Engineer: Which surface of the phage minor structural protein GP20 does this binder cover?

Analyst: A mostly helical face and its adjoining loops, with hydrophobic side chains among polar ones. The binder, a 67-residue miniprotein, lays two helices against it. Every structure and outcome here comes from computation, with nothing measured at the bench.

Engineer: The target sequence is: MSAIIINEYQELLLKKNEIEKTLPSLPEGYISTKTIKEKQYYYIQNRVNGKIVSKYLKENEVDTIKEQVELCQKYKAELPKIEARLKQLEQAAKLIDKNIARHLTLLKLSCGMDSLNDVQKERSASFANALNAIEGVYASETTERNIAKWKVGDESFISIFQSTLNMYGFTAEV

The starting binder is: MRRREEEEYEEDLAYLGNSLFSLYRVLGEDDDDEDDEDFDEEYREARRAVRRIVEEVRREYRRRRRR

Backbone model:
Amino acid sequence: MSAIIINEYQELLLKKNEIEKTLPSLPEGYISTKTIKEKQYYYIQNRVNGKIVSKYLKENEVDTIKEQVELCQKYKAELPKIEARLKQLEQAAKLIDKNIARHLTLLKLSCGMDSLNDVQKERSASFANALNAIEGVYASETTERNIAKWKVGDESFISIFQSTLNMYGFTAEV
Amino acid sequence: MRRREEEEYEEDLAYLGNSLFSLYRVLGEDDDDEDDEDFDEEYREARRAVRRIVEEVRREYRRRRRR
């Protein structure tokens, strides 16, 4: 029971993170066509400040842009469904076991760390280092290397925290 | 099992747990959302949750060592 909820929650968080990182690079709007003298011409149309703006698409870019527009629409439709399912899993965890709910909170926070851009990651690491120094807490050499990997995107914070918890043997029981 | 290694693991877990709090500091500084009370409560709940997870891990680890 608990492993199923935790695994689905983590998978959905990773999918949400991927969608949120990809969406800003995708073209918004929809593809429209005009037929002039039996030839089809393609445009991407978008609403900007209440006005519809059309941009002509060259023949060699139409297929690529169409795929990106469709992906953008798919992701925009999926994101609220993923968010709703995440909330359902959180509510279910609270009803079943507070330790499961706490584990989901840890996963959510870890995924949030992974969603930060490079500037935010550097600020986060600097603040975390100061906070830990004030409390007299210092990372091992292994953890310092893992955080450095996280900063450059070579390792996820979810994975680092999860592996540390697994090392102590409490992940499945939390 | 060496005591130094066990203390290092516990300290690493605390380090990573404290590091999660920095997320809210960064998000709060960049967010112009006017509902600061909801953000502050979410931050406090997250802090409590992480501290409880860390403390439960530490208690379970000490309990297993008594064997």

Would changing the binder's Tyr24 to Phe compromise its hold?

Analyst: Unlikely; the predicted hold stays about the same. Either ring packs from the first helix against the target's Leu109, so the hydroxyl seems dispensable.

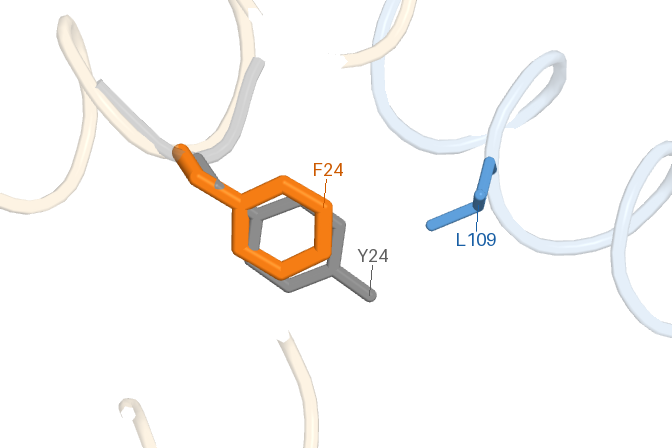
Tyr24 to Phe beside Leu109, with the old side chain gray, the new one orange and target residues blue. These views use one predicted model apiece and draw its polar contacts as dashes; the text counts only contacts that most of the models share.

Engineer: How does Tyr24 to Gln affect the favourability of binding?

Analyst: It is predicted to be essentially unaffected. Gln has no steady contact with the target, so even the ring's packing on Leu109 appears to add little.

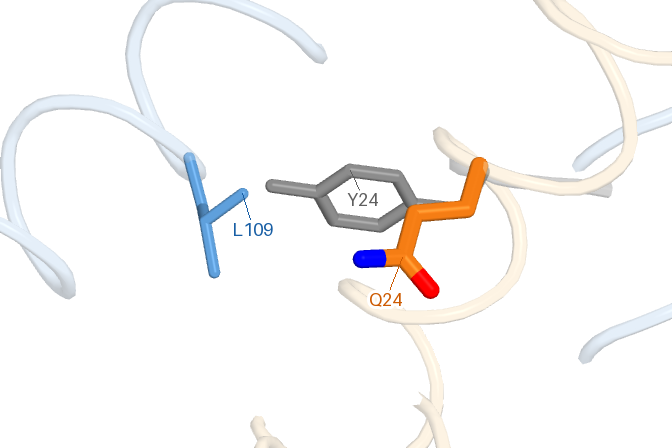
Tyr24 to Gln near the target's Leu109.

Engineer: Predict the effect of Ala46 to Val, in the second helix.

Analyst: Complex formation should be much as before. Ala rests against the target's Leu109, while the bulkier Val only grazes it. We keep the starting sequence as the working design.

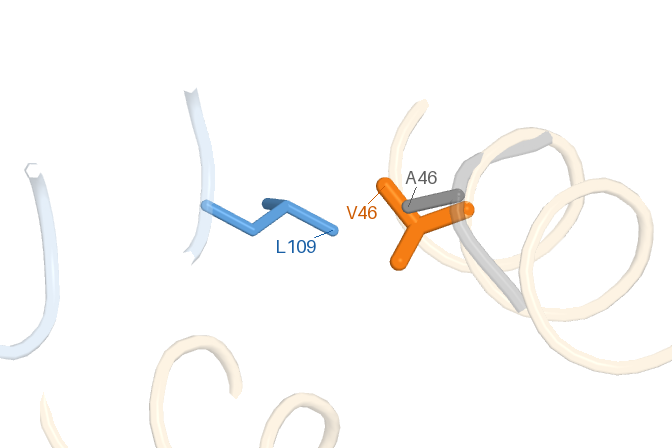
Ala46 to Val near the target's Leu109.

Engineer: Claim: the Glu11 to Gln mutant binds better. Agree?

Analyst: Disagree; it is predicted to be about equal. From the first helix, Gln keeps Glu's contact with the target's Val137 and its hydrogen bond to the Tyr138 backbone, though it no longer packs on Tyr138. The charge looks unnecessary.

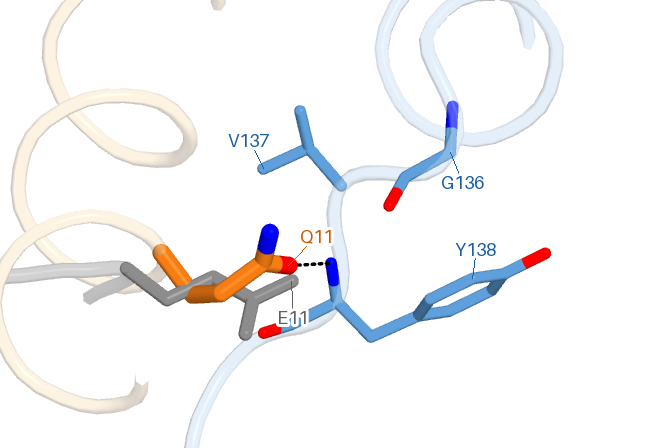
Glu11 to Gln beside the target's Gly136, Val137 and Tyr138.

Engineer: Would Tyr15 to Glu together with Val26 to His compromise the hold?

Analyst: Yes, probably, and the model cannot place this mutant with confidence. Both sit in the first helix. Tyr15 had packed on the target's Asn132, Val137, Tyr138, Ala139 and Ile147, and Val26 on Gln120, Arg123 and Ser124. Either change could be responsible, and neither is kept.

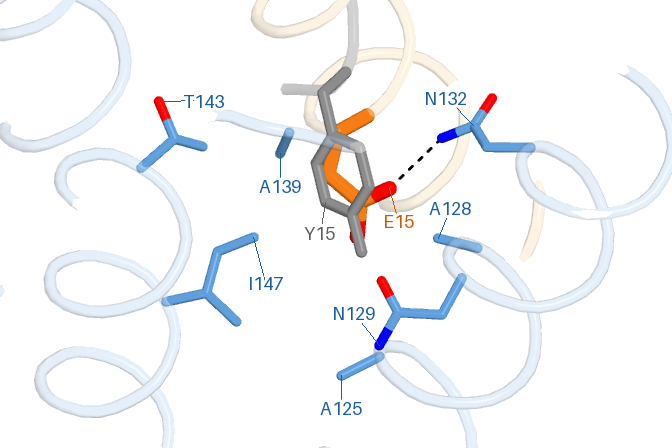
Tyr15 to Glu, with target residues including Asn132, Ala139 and Ile147.

Engineer: What does Arg25 to Ser do to the favourability of binding?

Analyst: Little, by prediction. Both residues touch the target's Phe127 from the first helix, suggesting that length and positive charge are optional here.

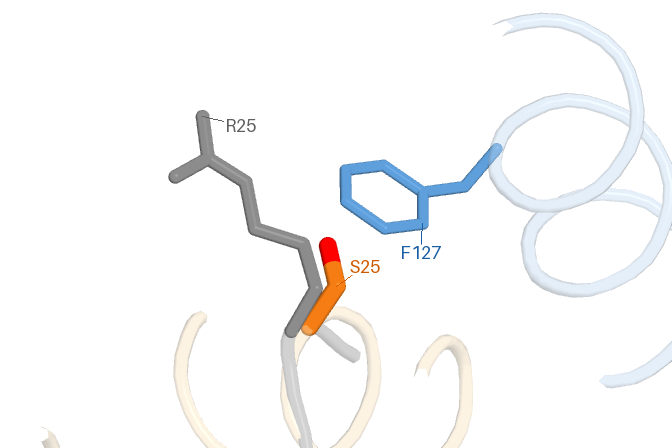
Arg25 to Ser beside the target's Phe127.

Engineer: What do you expect of Leu20 to Tyr?

Analyst: Complex formation is predicted to be favoured. Leu, midway along the first helix, packs on the target's Leu109, Phe157 and Phe161. Tyr gives up Phe161 but adds Leu106, Ser110 and Met113, and hydrogen-bonds to Ser110. A larger ring with a polar tip plausibly suits a hydrophobic pocket containing a serine. This becomes the working design.

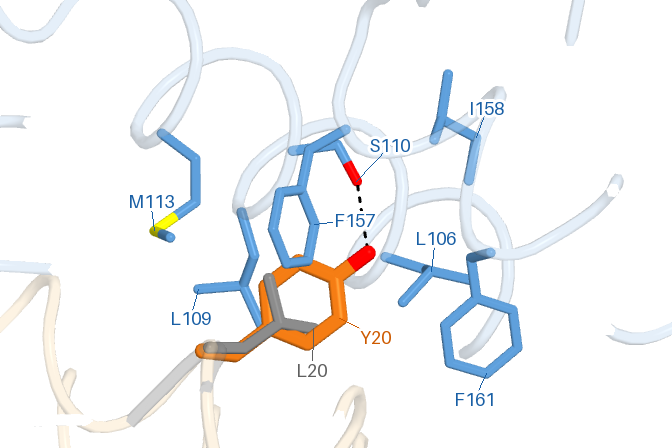
Leu20 to Tyr among target residues including Leu106, Leu109, Ser110, Met113 and Phe157.

Engineer: Claim: adding Tyr9 to Phe and Tyr61 to Phe gives a better binder. Agree?

Analyst: Agree, it is predicted to bind better. In the first helix, Phe9 keeps Tyr9's contact with the target's Tyr168 and adds Leu165. In the second, either ring at 61 lies against Phe170. Shedding hydroxyls may suit this greasy patch, but the credit cannot be divided. Both mutations join the working design.

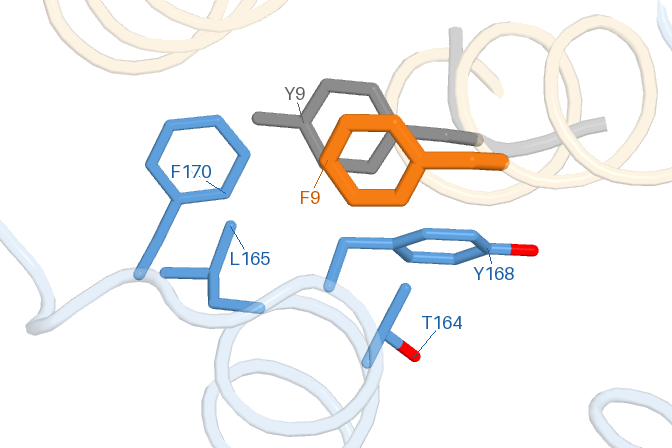
Tyr9 to Phe beside the target's Thr164, Leu165, Tyr168 and Phe170.

Engineer: Would Asn18 to Asp compromise the hold?

Analyst: Yes, it likely would. Asn, in the first helix, hydrogen-bonds to the target's Asn132 and Glu135, whereas Asp merely brushes Leu131 and Asn132. Replacing a hydrogen-bond donor with a negative charge near a glutamate probably explains the loss. Asn stays.

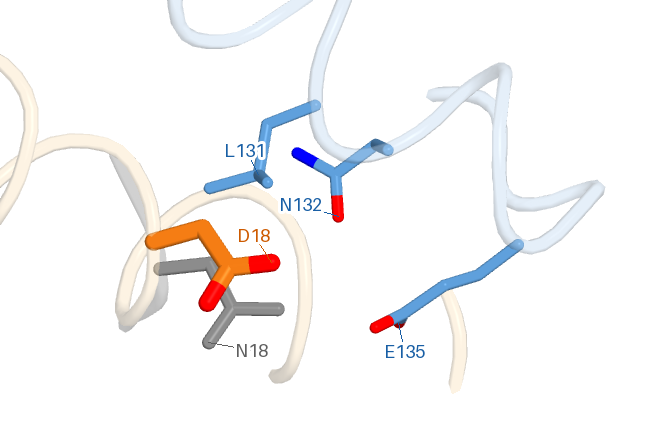
Asn18 to Asp near the target's Leu131, Asn132 and Glu135.

Engineer: How does Arg64 to Gln affect the favourability of binding?

Analyst: It goes up in the prediction. Near the end of the second helix, Arg packs on the target's Phe170 and hydrogen-bonds to the Gly169 backbone. Gln keeps the packing and bonds instead to the backbone and side chain of Thr171. The shorter amide may fit this loop better, and it enters the working design.

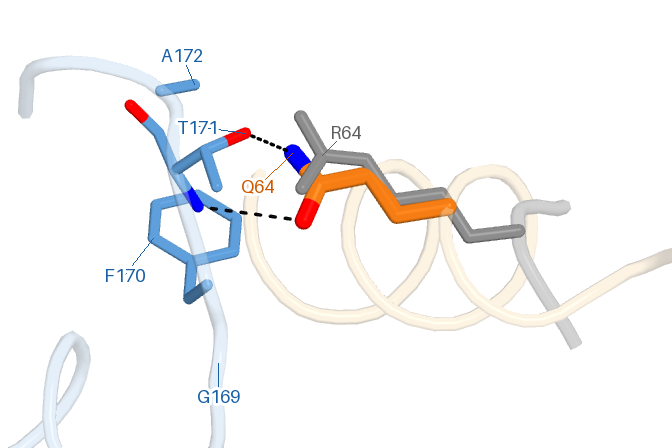
Arg64 to Gln beside the target's Gly169, Phe170, Thr171 and Ala172, with the old binder laid onto the new pose.

Engineer: Predict the outcome of Glu11 to Gln on this background.

Analyst: Complex formation is again expected to be unaffected. The Val137 contact and the bond to the target's Tyr138 backbone survive, while packing on Tyr138 goes. Glu stays.

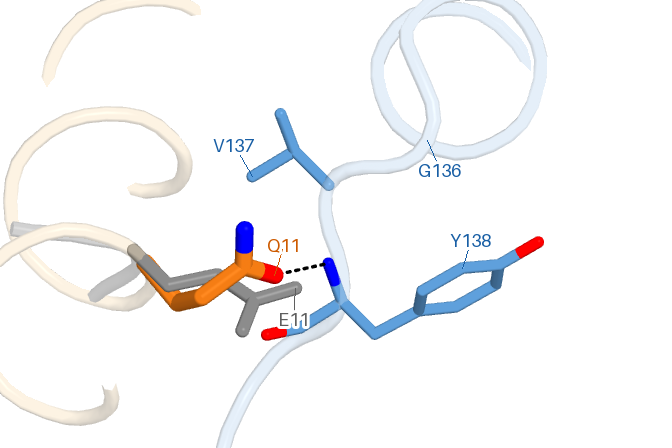
Glu11 to Gln with the target's Gly136, Val137 and Tyr138.

Engineer: Claim: the Tyr15 to Met mutant binds better. Agree?

Analyst: Disagree; it is predicted to bind worse. Met retains the target's Asn132, Ala139 and Ile147 and gains Ala128, but loses Asn129, Val137, Tyr138 and the backbone hydrogen bond to Asn132. A slim, flexible chain apparently cannot replace the broad ring, so Tyr stays.

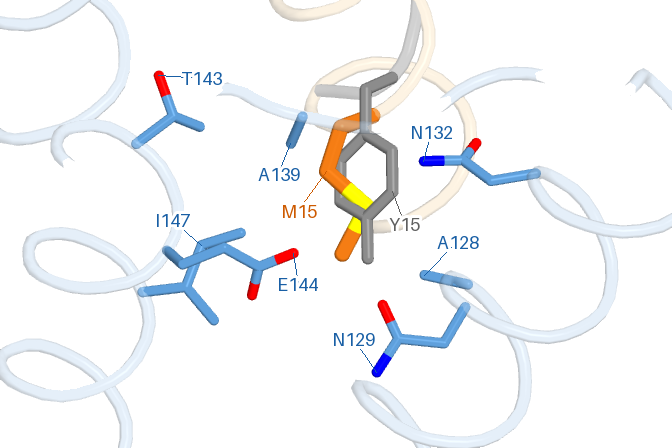
Tyr15 to Met among target residues including Ala128, Asn132, Ala139 and Ile147.

Engineer: Would Ser19 to His compromise the hold?

Analyst: Yes, probably. In the working design, this first-helix Ser sits lightly against the target's Met113, Ala128, Asn132 and Phe157. His packs on Ala125, Ala128, Ile147 and Phe157, but the binder's Tyr15 and Ser22 lose hydrogen bonds to Asn132 and Ser124, respectively. The extra bulk may unseat its neighbours, so we keep Ser.

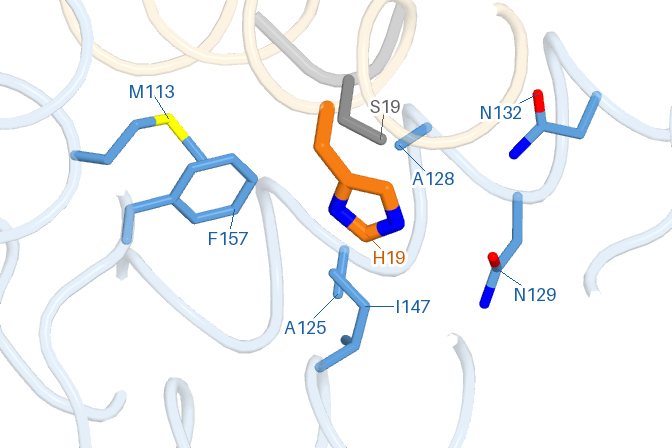
Ser19 to His among target residues including Ala125, Ala128, Ile147 and Phe157.

Engineer: How does Glu60 to Val affect the favourability of binding?

Analyst: It is predicted to go down. Both pack from the second helix on the target's Phe170, but only Glu forms a salt bridge with Arg102. Losing that charge pair is a likely cause, and Glu stays.

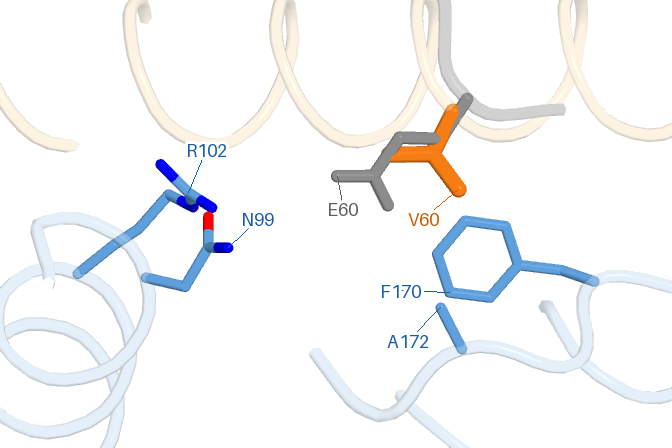
Glu60 to Val near the target's Asn99, Arg102, Phe170 and Ala172.

Engineer: Predict the outcome of Glu11 to Ile.

Analyst: Complex formation should stay about level. Ile hardly reaches the target's Val137 and Tyr138 and lacks Glu's hydrogen bond, so even that bond seems expendable.

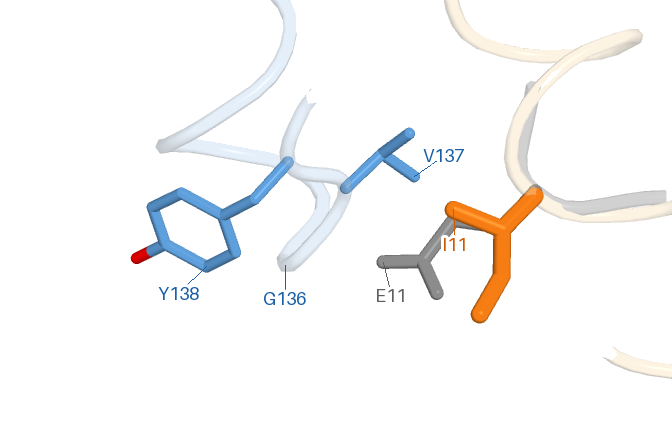
Glu11 to Ile near the target's Gly136, Val137 and Tyr138.

Engineer: Claim: the Tyr15 to Gln mutant binds better. Agree?

Analyst: Disagree; predicted binding is worse. Gln hydrogen-bonds to the target's Asn129 and Asn132 and still meets Ala139 and Ile147, but loses Val137 and Tyr138. As with Met, the binder's Glu11 and Leu13 also lose contacts. Polar bonds seem a poor substitute for the ring's coverage, so Tyr stays.

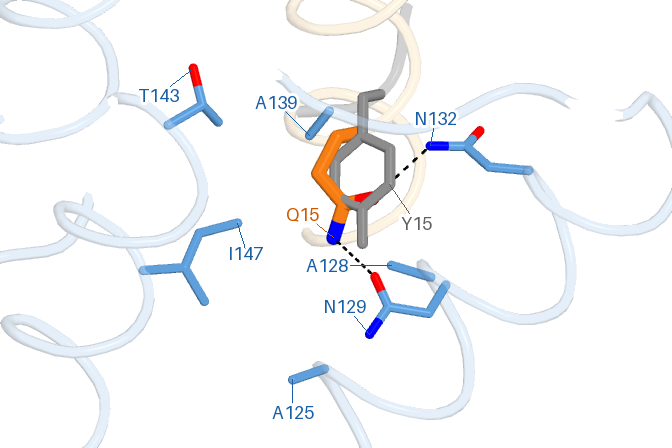
Tyr15 to Gln among target residues including Asn129, Asn132, Ala139 and Ile147.

Engineer: Would Glu11 to Met compromise the hold?

Analyst: Unlikely; the modelled hold is about the same. Met packs on the target's Val137 and Tyr138 without Glu's hydrogen bond, consistent with a tolerant position. The working design is unchanged.

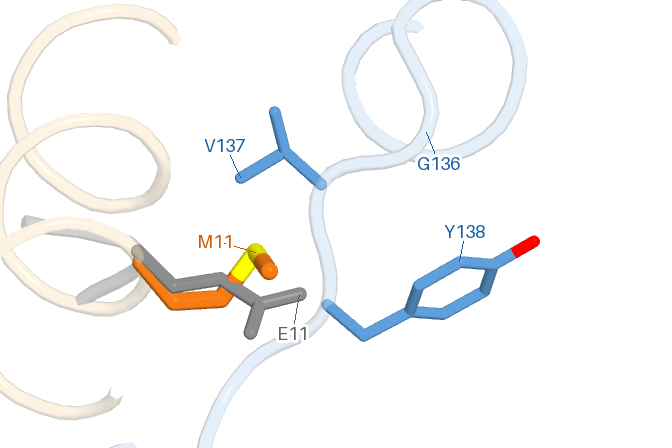
Glu11 to Met beside the target's Gly136, Val137 and Tyr138.

Engineer: Which design comes out best overall?

Analyst: The one carrying Leu20 to Tyr, Tyr9 to Phe, Tyr61 to Phe and Arg64 to Gln. It is predicted to bind far better than the start, with a confidently modelled interface. Its sequence is: MRRREEEEFEEDLAYLGNSYFSLYRVLGEDDDDEDDEDFDEEYREARRAVRRIVEEVRREFRRQRRR

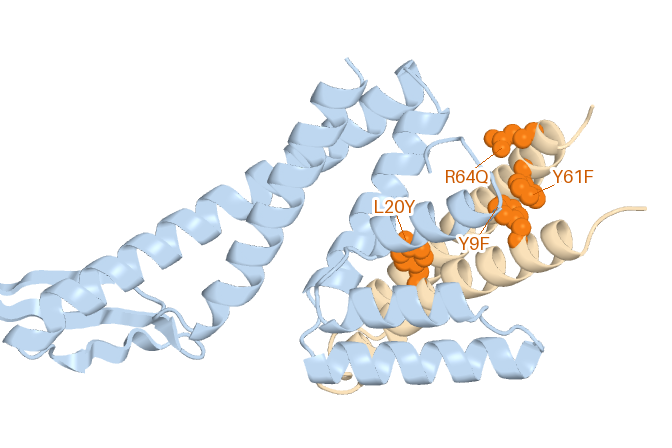
The whole final complex, with the target pale blue, the binder pale orange and side chains that differ from the start as orange spheres.

Engineer: So what does this target want from a binder?

Analyst: The predictions favour aromatic anchors on the first helix: Tyr15 spanning the target's Asn132, Val137, Tyr138 and Ile147, and Tyr20 reaching Ser110 in the hydrophobic pocket. Phe9 and Phe61 are favoured as a pair on the Leu165, Tyr168 and Phe170 patch. The binder's Leu13, Leu16 and Leu23 add hydrophobic packing, and Asp12 and Ser22 add hydrogen bonds, though none of these is varied here.

Among polar positions, the predictions favour a neutral amide at 18 facing the target's Asn132, a small residue at 19, an acid at 60 opposite Arg102, and Gln at 64 for Thr171. Binder positions 11, 24, 25 and 46 tolerate the substitutions tried. The changes to avoid are removing the ring at 15, putting an acid at 18, crowding 19 and stripping the charge from 60.